The target was a DUF1353 domain-containing protein from Pseudomonas: MAFHSDLVLRQSPTSRRWELAESLRYLTRDNRWAVVPAGYPASIVGPAPIVRAVILHRYLYAHLAQVFSKTEADRIFYRALQEGEVSRPVACAMWFGARVIGRCTWKRAGWAKRA

The starting binder was a nanobody, numbered here sequentially along its chain: EVQLVESGGGLVQPGGSLRLSCAASGRTYGIYLIGWFRQAPGQEREFVALIIWNTGITDYSDSAKGRFTISRDNAKNTVYLQMNSLKPEDTGVYFCAAQLYYGTSGTYWGQGTQVTVSS

In silico complex, binder last:
């Protein structure tokens, strides 16, 4: 199993938005860790398998662009959905959206983190 | 190419404490995170704690939380694992691992240091 932590959410006392109460840890097939720290915002509401995959994917784009390429991040996204037993048509559609639309999101986040 | 050397393992009574060290050398600027893992005989290697190199953000397994503390000494390129309230189930070989940014080799592992907790 690639997820090595449960999805635990809390409501932020300052922003009142939902955020991770505990870190979300993901181990790739080539044995690399992606760690989303506690406090990272949950941007959607829905079934836990979809919410955790979306949180992980957004964090990969915004903060781990130097660790994982966009292609890897989108692959991780698809595999995270599969582990949560998201139906194949839904997972493919979400992956396709990430491949096409996520290029714009990736550039903004990655560009802001380039030093 | 990053080299990791663990030290500080040993034999301790239940309830005791140990501090493990992981000294990193080589191209340390390419490190994304350092983690501690442990392996008991006949079991798979399990995650204990990690620290993100550039931010200092830490995370712990459920078994380590509240008892273990991971920290980094930037001046010495050394990561520490302070282990308090040790239990016999903490016995095993403790490994330090460094994960690098993409475009380089994957994960580097140290050789391990033995921790034994027994009465």
């Amino acid at each position: 199993m690639a997820f090595h932590s449960d999805l635990v959410l809390r409501q932020s006392p300052t922003s009142r938005r939902w955020e991770l109460a505990e870190s979300l840890r993901y181990l790739t097939r080539d044995n690399r860790w992606a760690v989303v720290p506690a406090g990272y915002p949950a941007s959607i509401v829905g079934p836990a398998p979809i919410v955790r995959a979306v949180i992980l994917h957004r964090y990969l784009y915004a903060h781990l662009a130097q660790v994982f390429s966009k292609t890897e991040a989108d692959r991780i996204f698809y595999r995270a959905l599969q582990e949560g037993e998201v139906s194949r048509p839904v997972a493919c559609a979400m992956w396709f959206g990430a491949r096409v639309i996520g290029r714009c999101t990736w550039k903004r986040a990655g560009w802001a983190k380039r030093a | 190419e990053v080299q990791l050397v663990e030290s500080g393992g040993g034999l301790v009574q239940p309830g005791g404490s140990l501090r493990l060290s992981c000294a990193a050398s080589g191209r340390t600027y390419g490190i994304y995170l350092i983690g501690w893992f442990r392996q008991a005989p006949g079991q798979e290697r399990e995650f204990v704690a990690l620290i993100i190199w550039n931010t200092g953000i830490t995370d712990y397994s459920d078994s380590a939380k509240g008892r273990f503390t991971i920290s980094r000494d930037n001046a010495k390129n050394t990561v520490y694992l302070q282990m308090n309230s040790l239990k016999p189930e903490d016995t095993g070989v403790y490994f330090c691992a460094a994960q690098l940014y993409y475009g380089t080799s994957g994960t580097y592992w140290g050789q391990g240091t033995q921790v034994t907790v027994s009465s």

All structures were computed, and every verdict on binding came from a predicted score for the interface, with nothing measured.

The first mutant changed the binder's isoleucine 57 to tyrosine, in CDR2, where the isoleucine only grazed the target's Pro37. Predicted affinity increased, making this the best design so far. The tyrosine lay against target Ser23 and Pro37 and hydrogen-bonded to the backbone of Ala38. Its ring probably supplied the missing reach, with the hydroxyl adding a polar anchor.

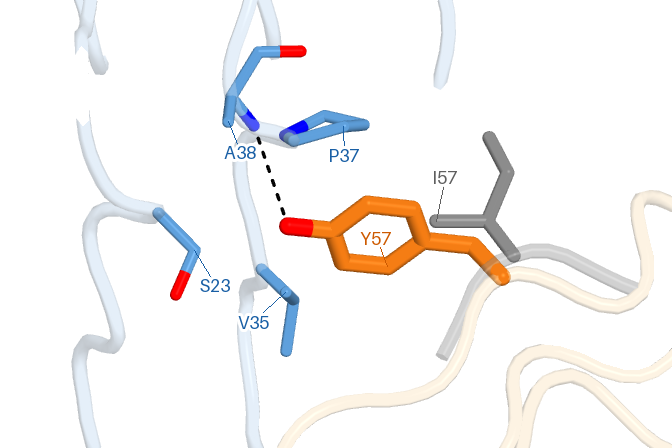
Isoleucine 57 to tyrosine, with the old side chain gray, the new one orange, and target Ser23, Val35, Pro37 and Ala38 blue. These views use one predicted model apiece and draw its polar contacts as dashes; the text counts only contacts that most of the models share.

On that background came two CDR3 mutations, lysine replacing tyrosine 101 and alanine replacing tyrosine 102. Tyr101 had rested on target Gln66 and Val67, while Tyr102 just brushed Gln66. The predicted effect was positive, and both were kept. Lys101 packed against Gln66, and Ala102 lightly touched Gln66 and Val67. These contacts did not explain the gain, and neither mutation was tested alone.

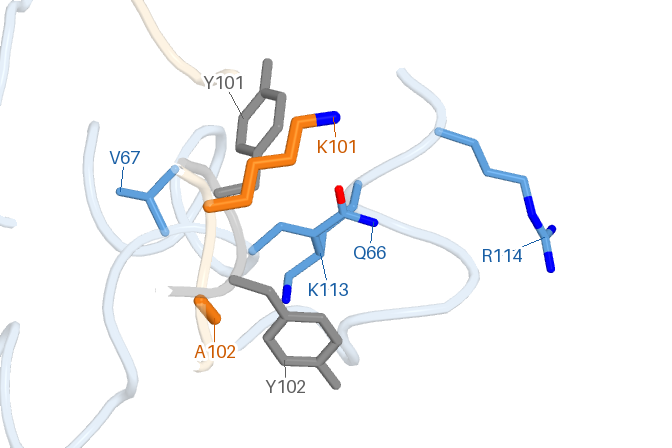
Tyrosine 101 to lysine and tyrosine 102 to alanine, near target Gln66 and Val67.

Next was glutamine 99 to arginine, also in CDR3. The glutamine sat against target Arg32 and Trp33 and hydrogen-bonded to the Trp33 backbone. This mutant scored far below the best design so far and could not be placed reliably on the target. A longer, positively charged side chain may have been a poor neighbour for Arg32.

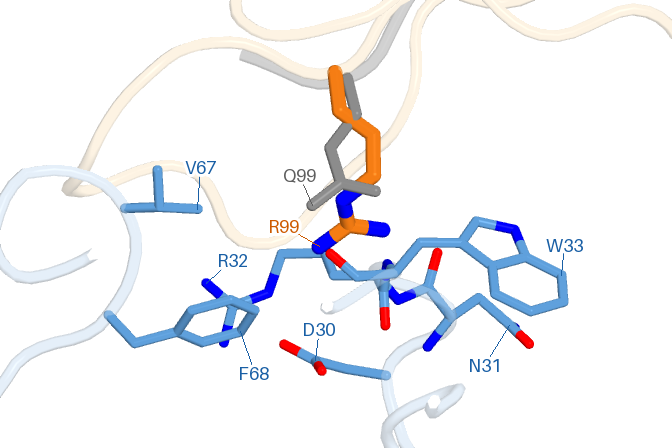
Glutamine 99 to arginine, overlaid on the earlier pose beside target Arg32 and Trp33.

Three mutations then came together: isoleucine 34 to methionine in CDR1, and glycine 106 to phenylalanine and threonine 107 to methionine in CDR3. Ile34 had no steady target contact, Gly106 grazed target Asp30 and Arg32, and Thr107 grazed Asn31. Predicted binding was stronger, and all three were carried forward.

Phe106 now packed against target Arg32, Met107 brushed Asn31 and Trp33, and Met34 still had no lasting partner. Elsewhere, the binder's framework Lys65 gained a salt bridge to target Glu22. Aromatic rings often pair well with arginine, which may have contributed, but the credit belonged to the set.

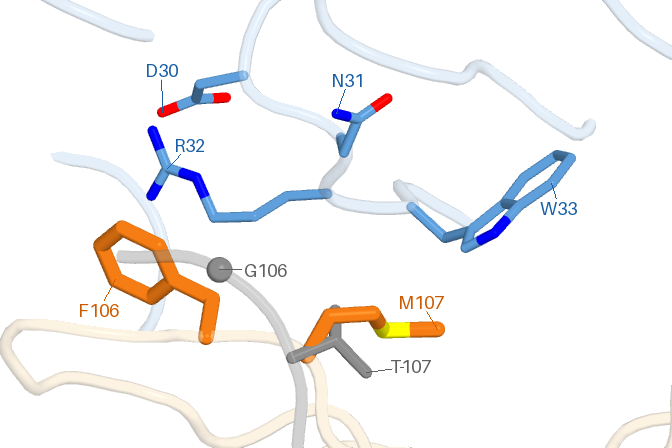
Glycine 106 to phenylalanine and threonine 107 to methionine, with target Asp30 through Trp33.

Glutamine 99 to leucine replaced the residue that met target Arg32 and bonded to the backbone of Trp33. Predicted affinity decreased sharply, so the glutamine stayed. Leucine touched target Arg32 and Val67, but its side chain could form no hydrogen bond. The binder's Phe47 gained packing with Trp33 and its Met107 with Arg32, while Phe106 lost Arg32 and Lys65 lost its salt bridge. This suggested that the glutamine helped set the position of the whole nanobody.

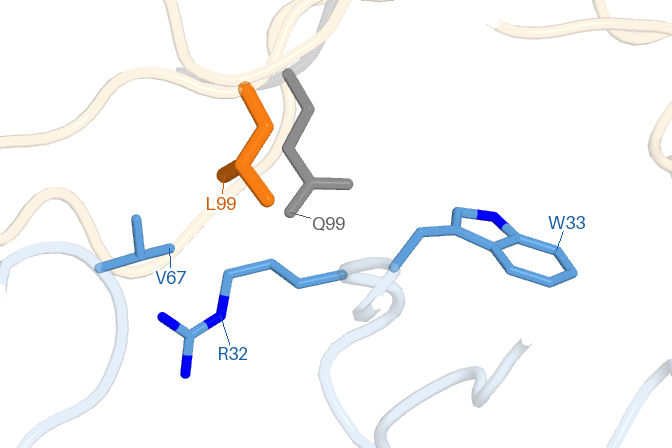
Glutamine 99 to leucine, among target Arg32, Trp33 and Val67.

In CDR1, tyrosine 32 to serine altered a residue that lay against target Leu64 and Val67 and hydrogen-bonded to the backbone of Val35. The mutation was predicted to be very harmful and was dropped. No dependable binding arrangement emerged. Serine retained a hydroxyl, but was presumably too short to make the same bond or cover the two hydrophobic side chains.

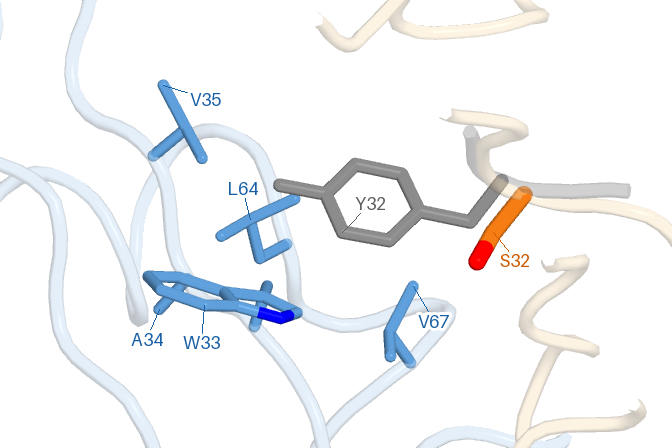
Tyrosine 32 to serine, facing target Val35, Leu64 and Val67.

Tyrosine 57 to serine followed, at the CDR2 position that contacted target Ser23, Pro37 and the Ala38 backbone. Predicted binding was weaker, and the tyrosine was retained. Serine only skimmed Pro37, and the binder's nearby Asp59 traded its hydrogen bond to Ser23 for simple packing. The small side chain apparently could not span the gap.

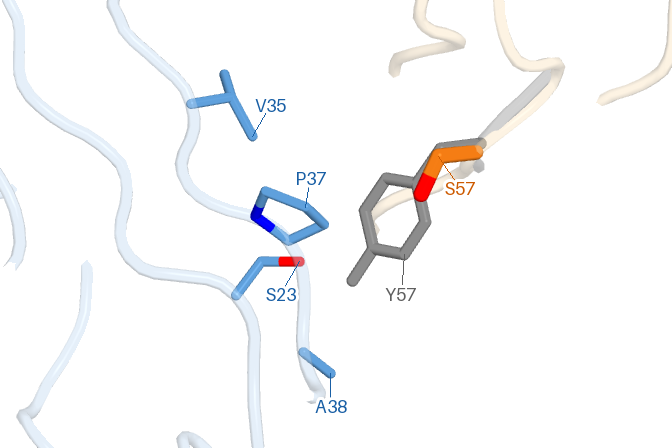
Tyrosine 57 to serine, with target Ser23, Pro37 and Ala38.

The next mutant combined leucine 33 to valine in CDR1 with phenylalanine 106 to tyrosine and methionine 107 to serine. Phe106 had leaned on target Arg32, while Leu33 lightly touched target Trp33 and Val35, and Met107 brushed Asn31 and Trp33. The predicted effect was strongly negative, and none was kept. The modelled complex was too uncertain to read contacts from, so the cause remained open.

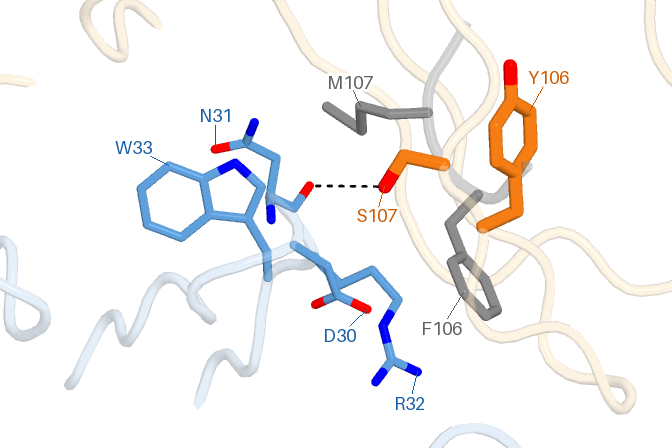
Phenylalanine 106 to tyrosine and methionine 107 to serine, beside target Asp30 through Trp33.

Tyrosine 32 to histidine, tyrosine 57 to tryptophan and lysine 101 to asparagine changed all three CDRs at once. On the target, Tyr32 had engaged Val35, Leu64 and Val67; Tyr57 had met Ser23, Pro37 and Ala38; and Lys101 had lain against Gln66 and Val67. The mutant scored far below the best design so far, with no trustworthy placement. Both new rings may have put their polar groups out of position, although their effects could not be separated from the loss of the lysine.

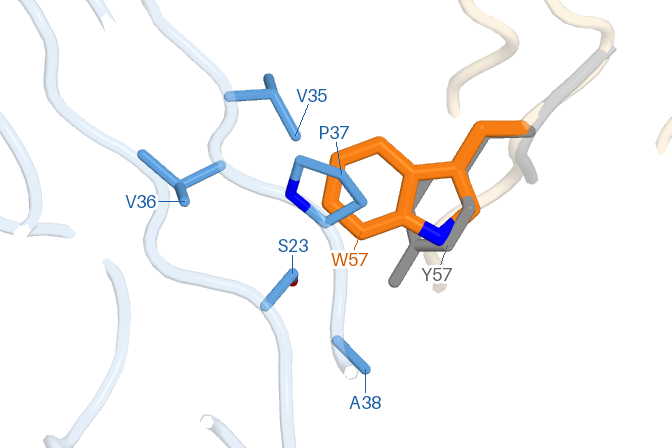
Tyrosine 57 to tryptophan, overlaid on the earlier pose near target Ser23, Pro37 and Ala38.

Isoleucine 52 to asparagine changed a CDR2 residue that packed against target Val35. Predicted affinity decreased, and the isoleucine stayed. Asparagine made no consistent contact with the target, probably because a polar amide was a poor match for valine's methyl groups.

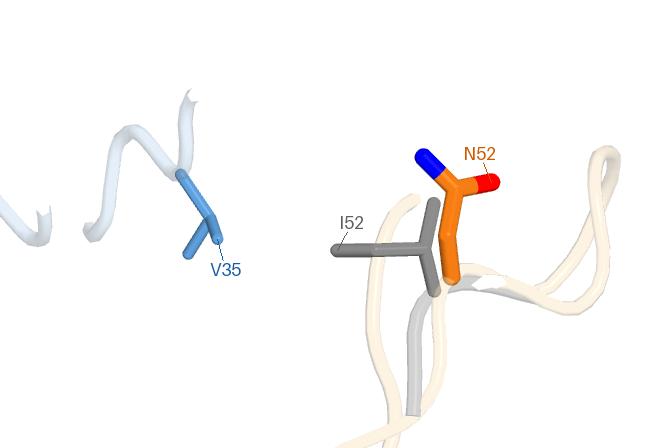
Isoleucine 52 to asparagine, next to target Val35.

Tyrosine 32 to arginine was then paired with phenylalanine 106 to tyrosine. The first ring had contacted target Val35, Leu64 and Val67, and the second Arg32. Predicted binding was much weaker, and the pair was set aside. The binder's position became uncertain. A charge beside Leu64 and Val67 was a plausible cause, though the added hydroxyl at 106 could also have mattered.

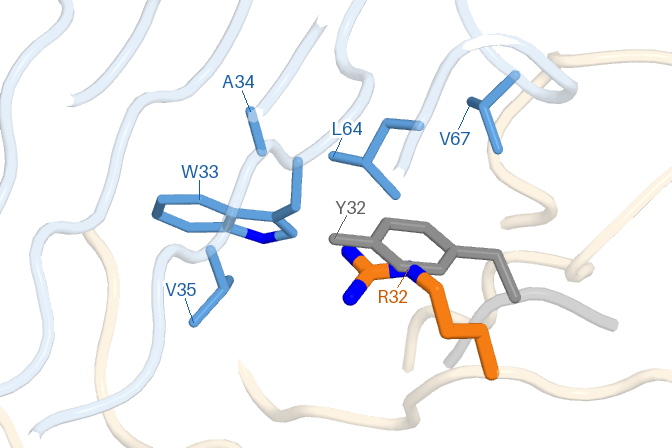
Tyrosine 32 to arginine, with target Val35, Leu64 and Val67.

With tyrosine 57 to alanine, a methyl group replaced the side chain that reached target Ser23, Pro37 and Ala38. The predicted effect was negative, leaving the best design so far unchanged. Alanine had no steady partner, and binder Asp59 again packed against Ser23 without its hydrogen bond. As with serine, the likely problem was lost reach.

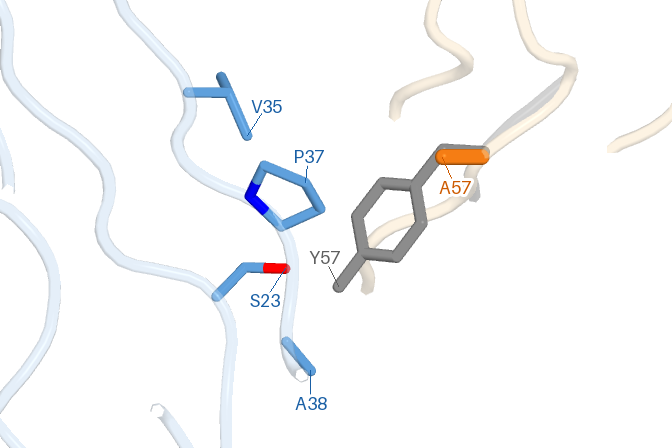
Tyrosine 57 to alanine, opposite target Ser23, Pro37 and Ala38.

Two CDR2 mutations came next, leucine 50 to isoleucine and tyrosine 57 to aspartate. Leu50 had rested on target Val35, and Tyr57 on Ser23 and Pro37 while bonding to Ala38. Together they were predicted to be very harmful and were discarded. No reliable complex was obtained. Losing the ring probably hurt again, and isoleucine's different branching may have added to the cost.

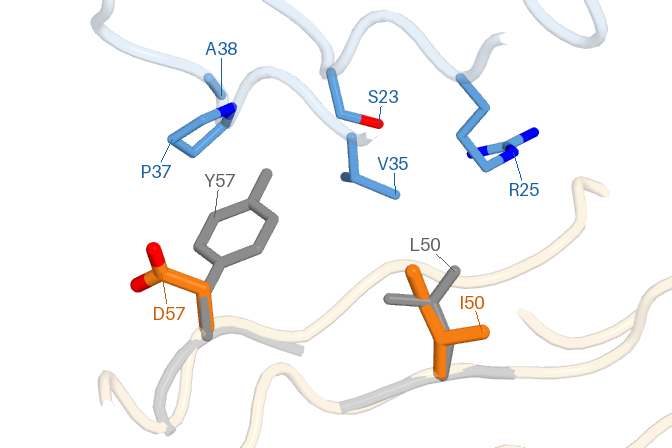
Leucine 50 to isoleucine and tyrosine 57 to aspartate, overlaid on the earlier pose with target Ser23, Val35 and Pro37.

Another mutant carried leucine 50 to aspartate, tyrosine 57 to phenylalanine and phenylalanine 106 to asparagine. Their target partners had been Val35 for Leu50; Ser23, Pro37 and Ala38 for Tyr57; and Arg32 for Phe106. Predicted affinity decreased steeply, and none was retained. The binding geometry was unresolved. Making two hydrophobic contacts polar while removing the hydroxyl at 57 could have weakened several places at once.

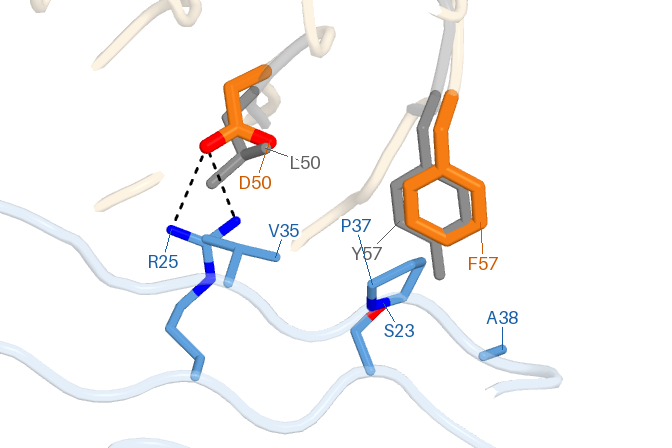
Leucine 50 to aspartate and tyrosine 57 to phenylalanine, near target Val35, Pro37 and Ala38.

Tyrosine 32 to leucine was tried alone, at the site that contacted target Leu64, Val67 and the Val35 backbone. It scored far below the best design so far and gave no convincing arrangement. Hydrophobic character alone seemed insufficient here, since leucine lacked tyrosine's length, flat ring and hydroxyl.

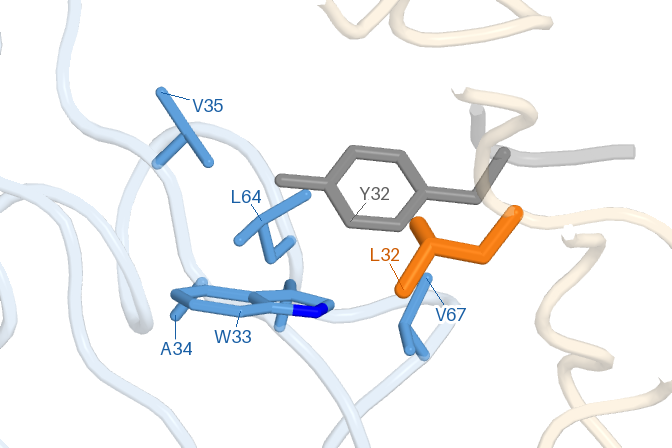
Tyrosine 32 to leucine, beside target Val35, Leu64 and Val67.

Then came tyrosine 32 to phenylalanine, leucine 50 to phenylalanine and lysine 101 to glutamate. Tyr32 had bridged target Val35, Leu64 and Val67, Leu50 had touched Val35, and Lys101 had met Gln66 and Val67. Predicted binding was far weaker, so the set was dropped. The complex could not be modelled with confidence. The missing hydroxyl, the added bulk or the reversed charge could each have been responsible.

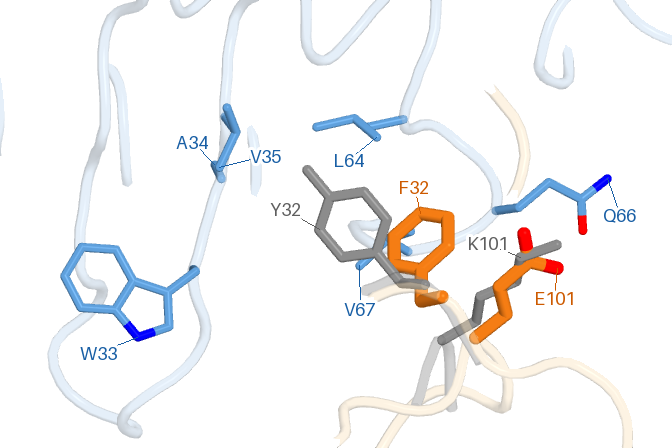
Tyrosine 32 to phenylalanine and lysine 101 to glutamate, overlaid on the earlier pose with target Val35, Leu64, Gln66 and Val67.

Isoleucine 52 to threonine was combined with glutamine 99 to isoleucine. Ile52 had packed against target Val35, while Gln99 had contacted Arg32 and bonded to the Trp33 backbone. The predicted effect was strongly negative, and neither went forward. No secure placement was found. The result fitted the single mutants at these positions, suggesting a cost both to a more polar residue at 52 and to losing the amide at 99.

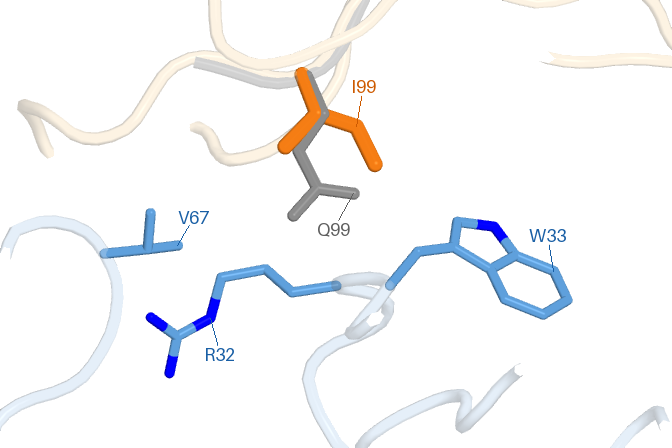
Glutamine 99 to isoleucine, overlaid on the earlier pose among target Arg32, Trp33 and Val67.

Aspartate 59 to serine, in CDR2, came with phenylalanine 106 to arginine. Asp59 had hydrogen-bonded to target Ser23 and lain against Arg25 in a salt bridge, and Phe106 had packed against Arg32. Predicted affinity decreased, and the pair was not kept. Ser59 hydrogen-bonded to both Ser23 and Arg25, while Arg106 only grazed target Asp30 and Arg32. The new contacts apparently did not make up for the combined loss of a charge pair and ring packing.

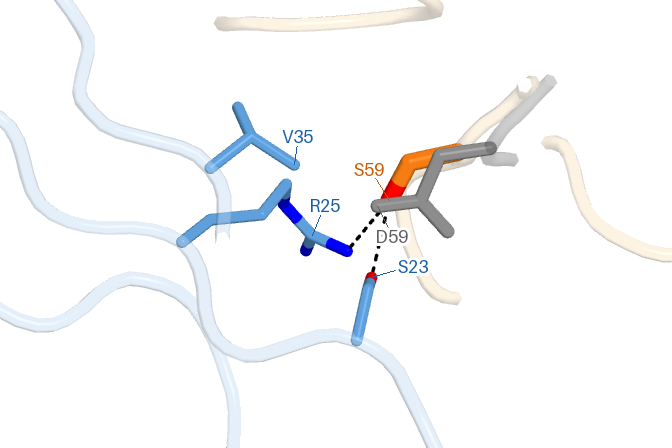
Aspartate 59 to serine, with target Ser23, Arg25 and Val35.

Tyrosine 32 to leucine was also paired with isoleucine 52 to leucine. Both original residues had contacted target Val35, with the tyrosine covering Leu64 and Val67 too. This mutant scored far below the best design so far, and its position on the target was unclear. Leucine at 32 had caused a large predicted loss by itself, so little could be learned about leucine at 52.

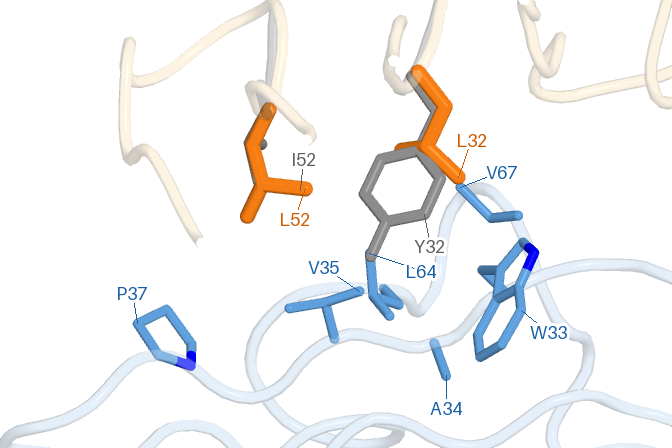
Tyrosine 32 to leucine and isoleucine 52 to leucine, around target Val35, Leu64 and Val67.

The best design overall was the fourth mutant, which scored far above the starting nanobody. It carried six mutations: isoleucine 34 to methionine, isoleucine 57 to tyrosine, tyrosine 101 to lysine, tyrosine 102 to alanine, glycine 106 to phenylalanine and threonine 107 to methionine. Its interface was predicted with confidence, and its sequence was: EVQLVESGGGLVQPGGSLRLSCAASGRTYGIYLMGWFRQAPGQEREFVALIIWNTGYTDYSDSAKGRFTISRDNAKNTVYLQMNSLKPEDTGVYFCAAQLKAGTSFMYWGQGTQVTVSS

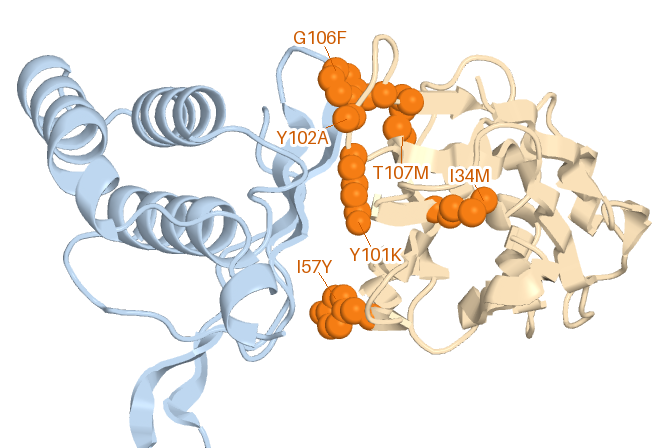
The whole final complex, with the target pale blue, the binder pale orange, and side chains that differ from the start as orange spheres.

Against this target, the predictions favored three binder side chains that combined packing with a hydrogen bond to the target's backbone: Tyr32 to Val35, Gln99 to Trp33, and Tyr57 to Ala38. Every mutant that replaced Tyr32 or Gln99 had far weaker predicted binding, while shortening Tyr57 alone carried a smaller but clear cost.

Around these, the predictions favored aliphatic Leu50 and Ile52 against target Val35, acidic Asp59 opposite Arg25, and aromatic Phe106 against Arg32, although only position 52 among these was tested alone. Binder Lys101 lay along target Gln66 and Val67. The framework completed the modelled interface, with Phe37 on target Trp33, Phe47 on Arg25 and Lys65 paired with Glu22.

The predictions argued against small side chains at binder positions 32 and 57, a polar one at 52, and arginine at 99. They also disfavored purely hydrophobic replacements at 32 and 99, where the target appeared to need both a close fit and a hydrogen bond.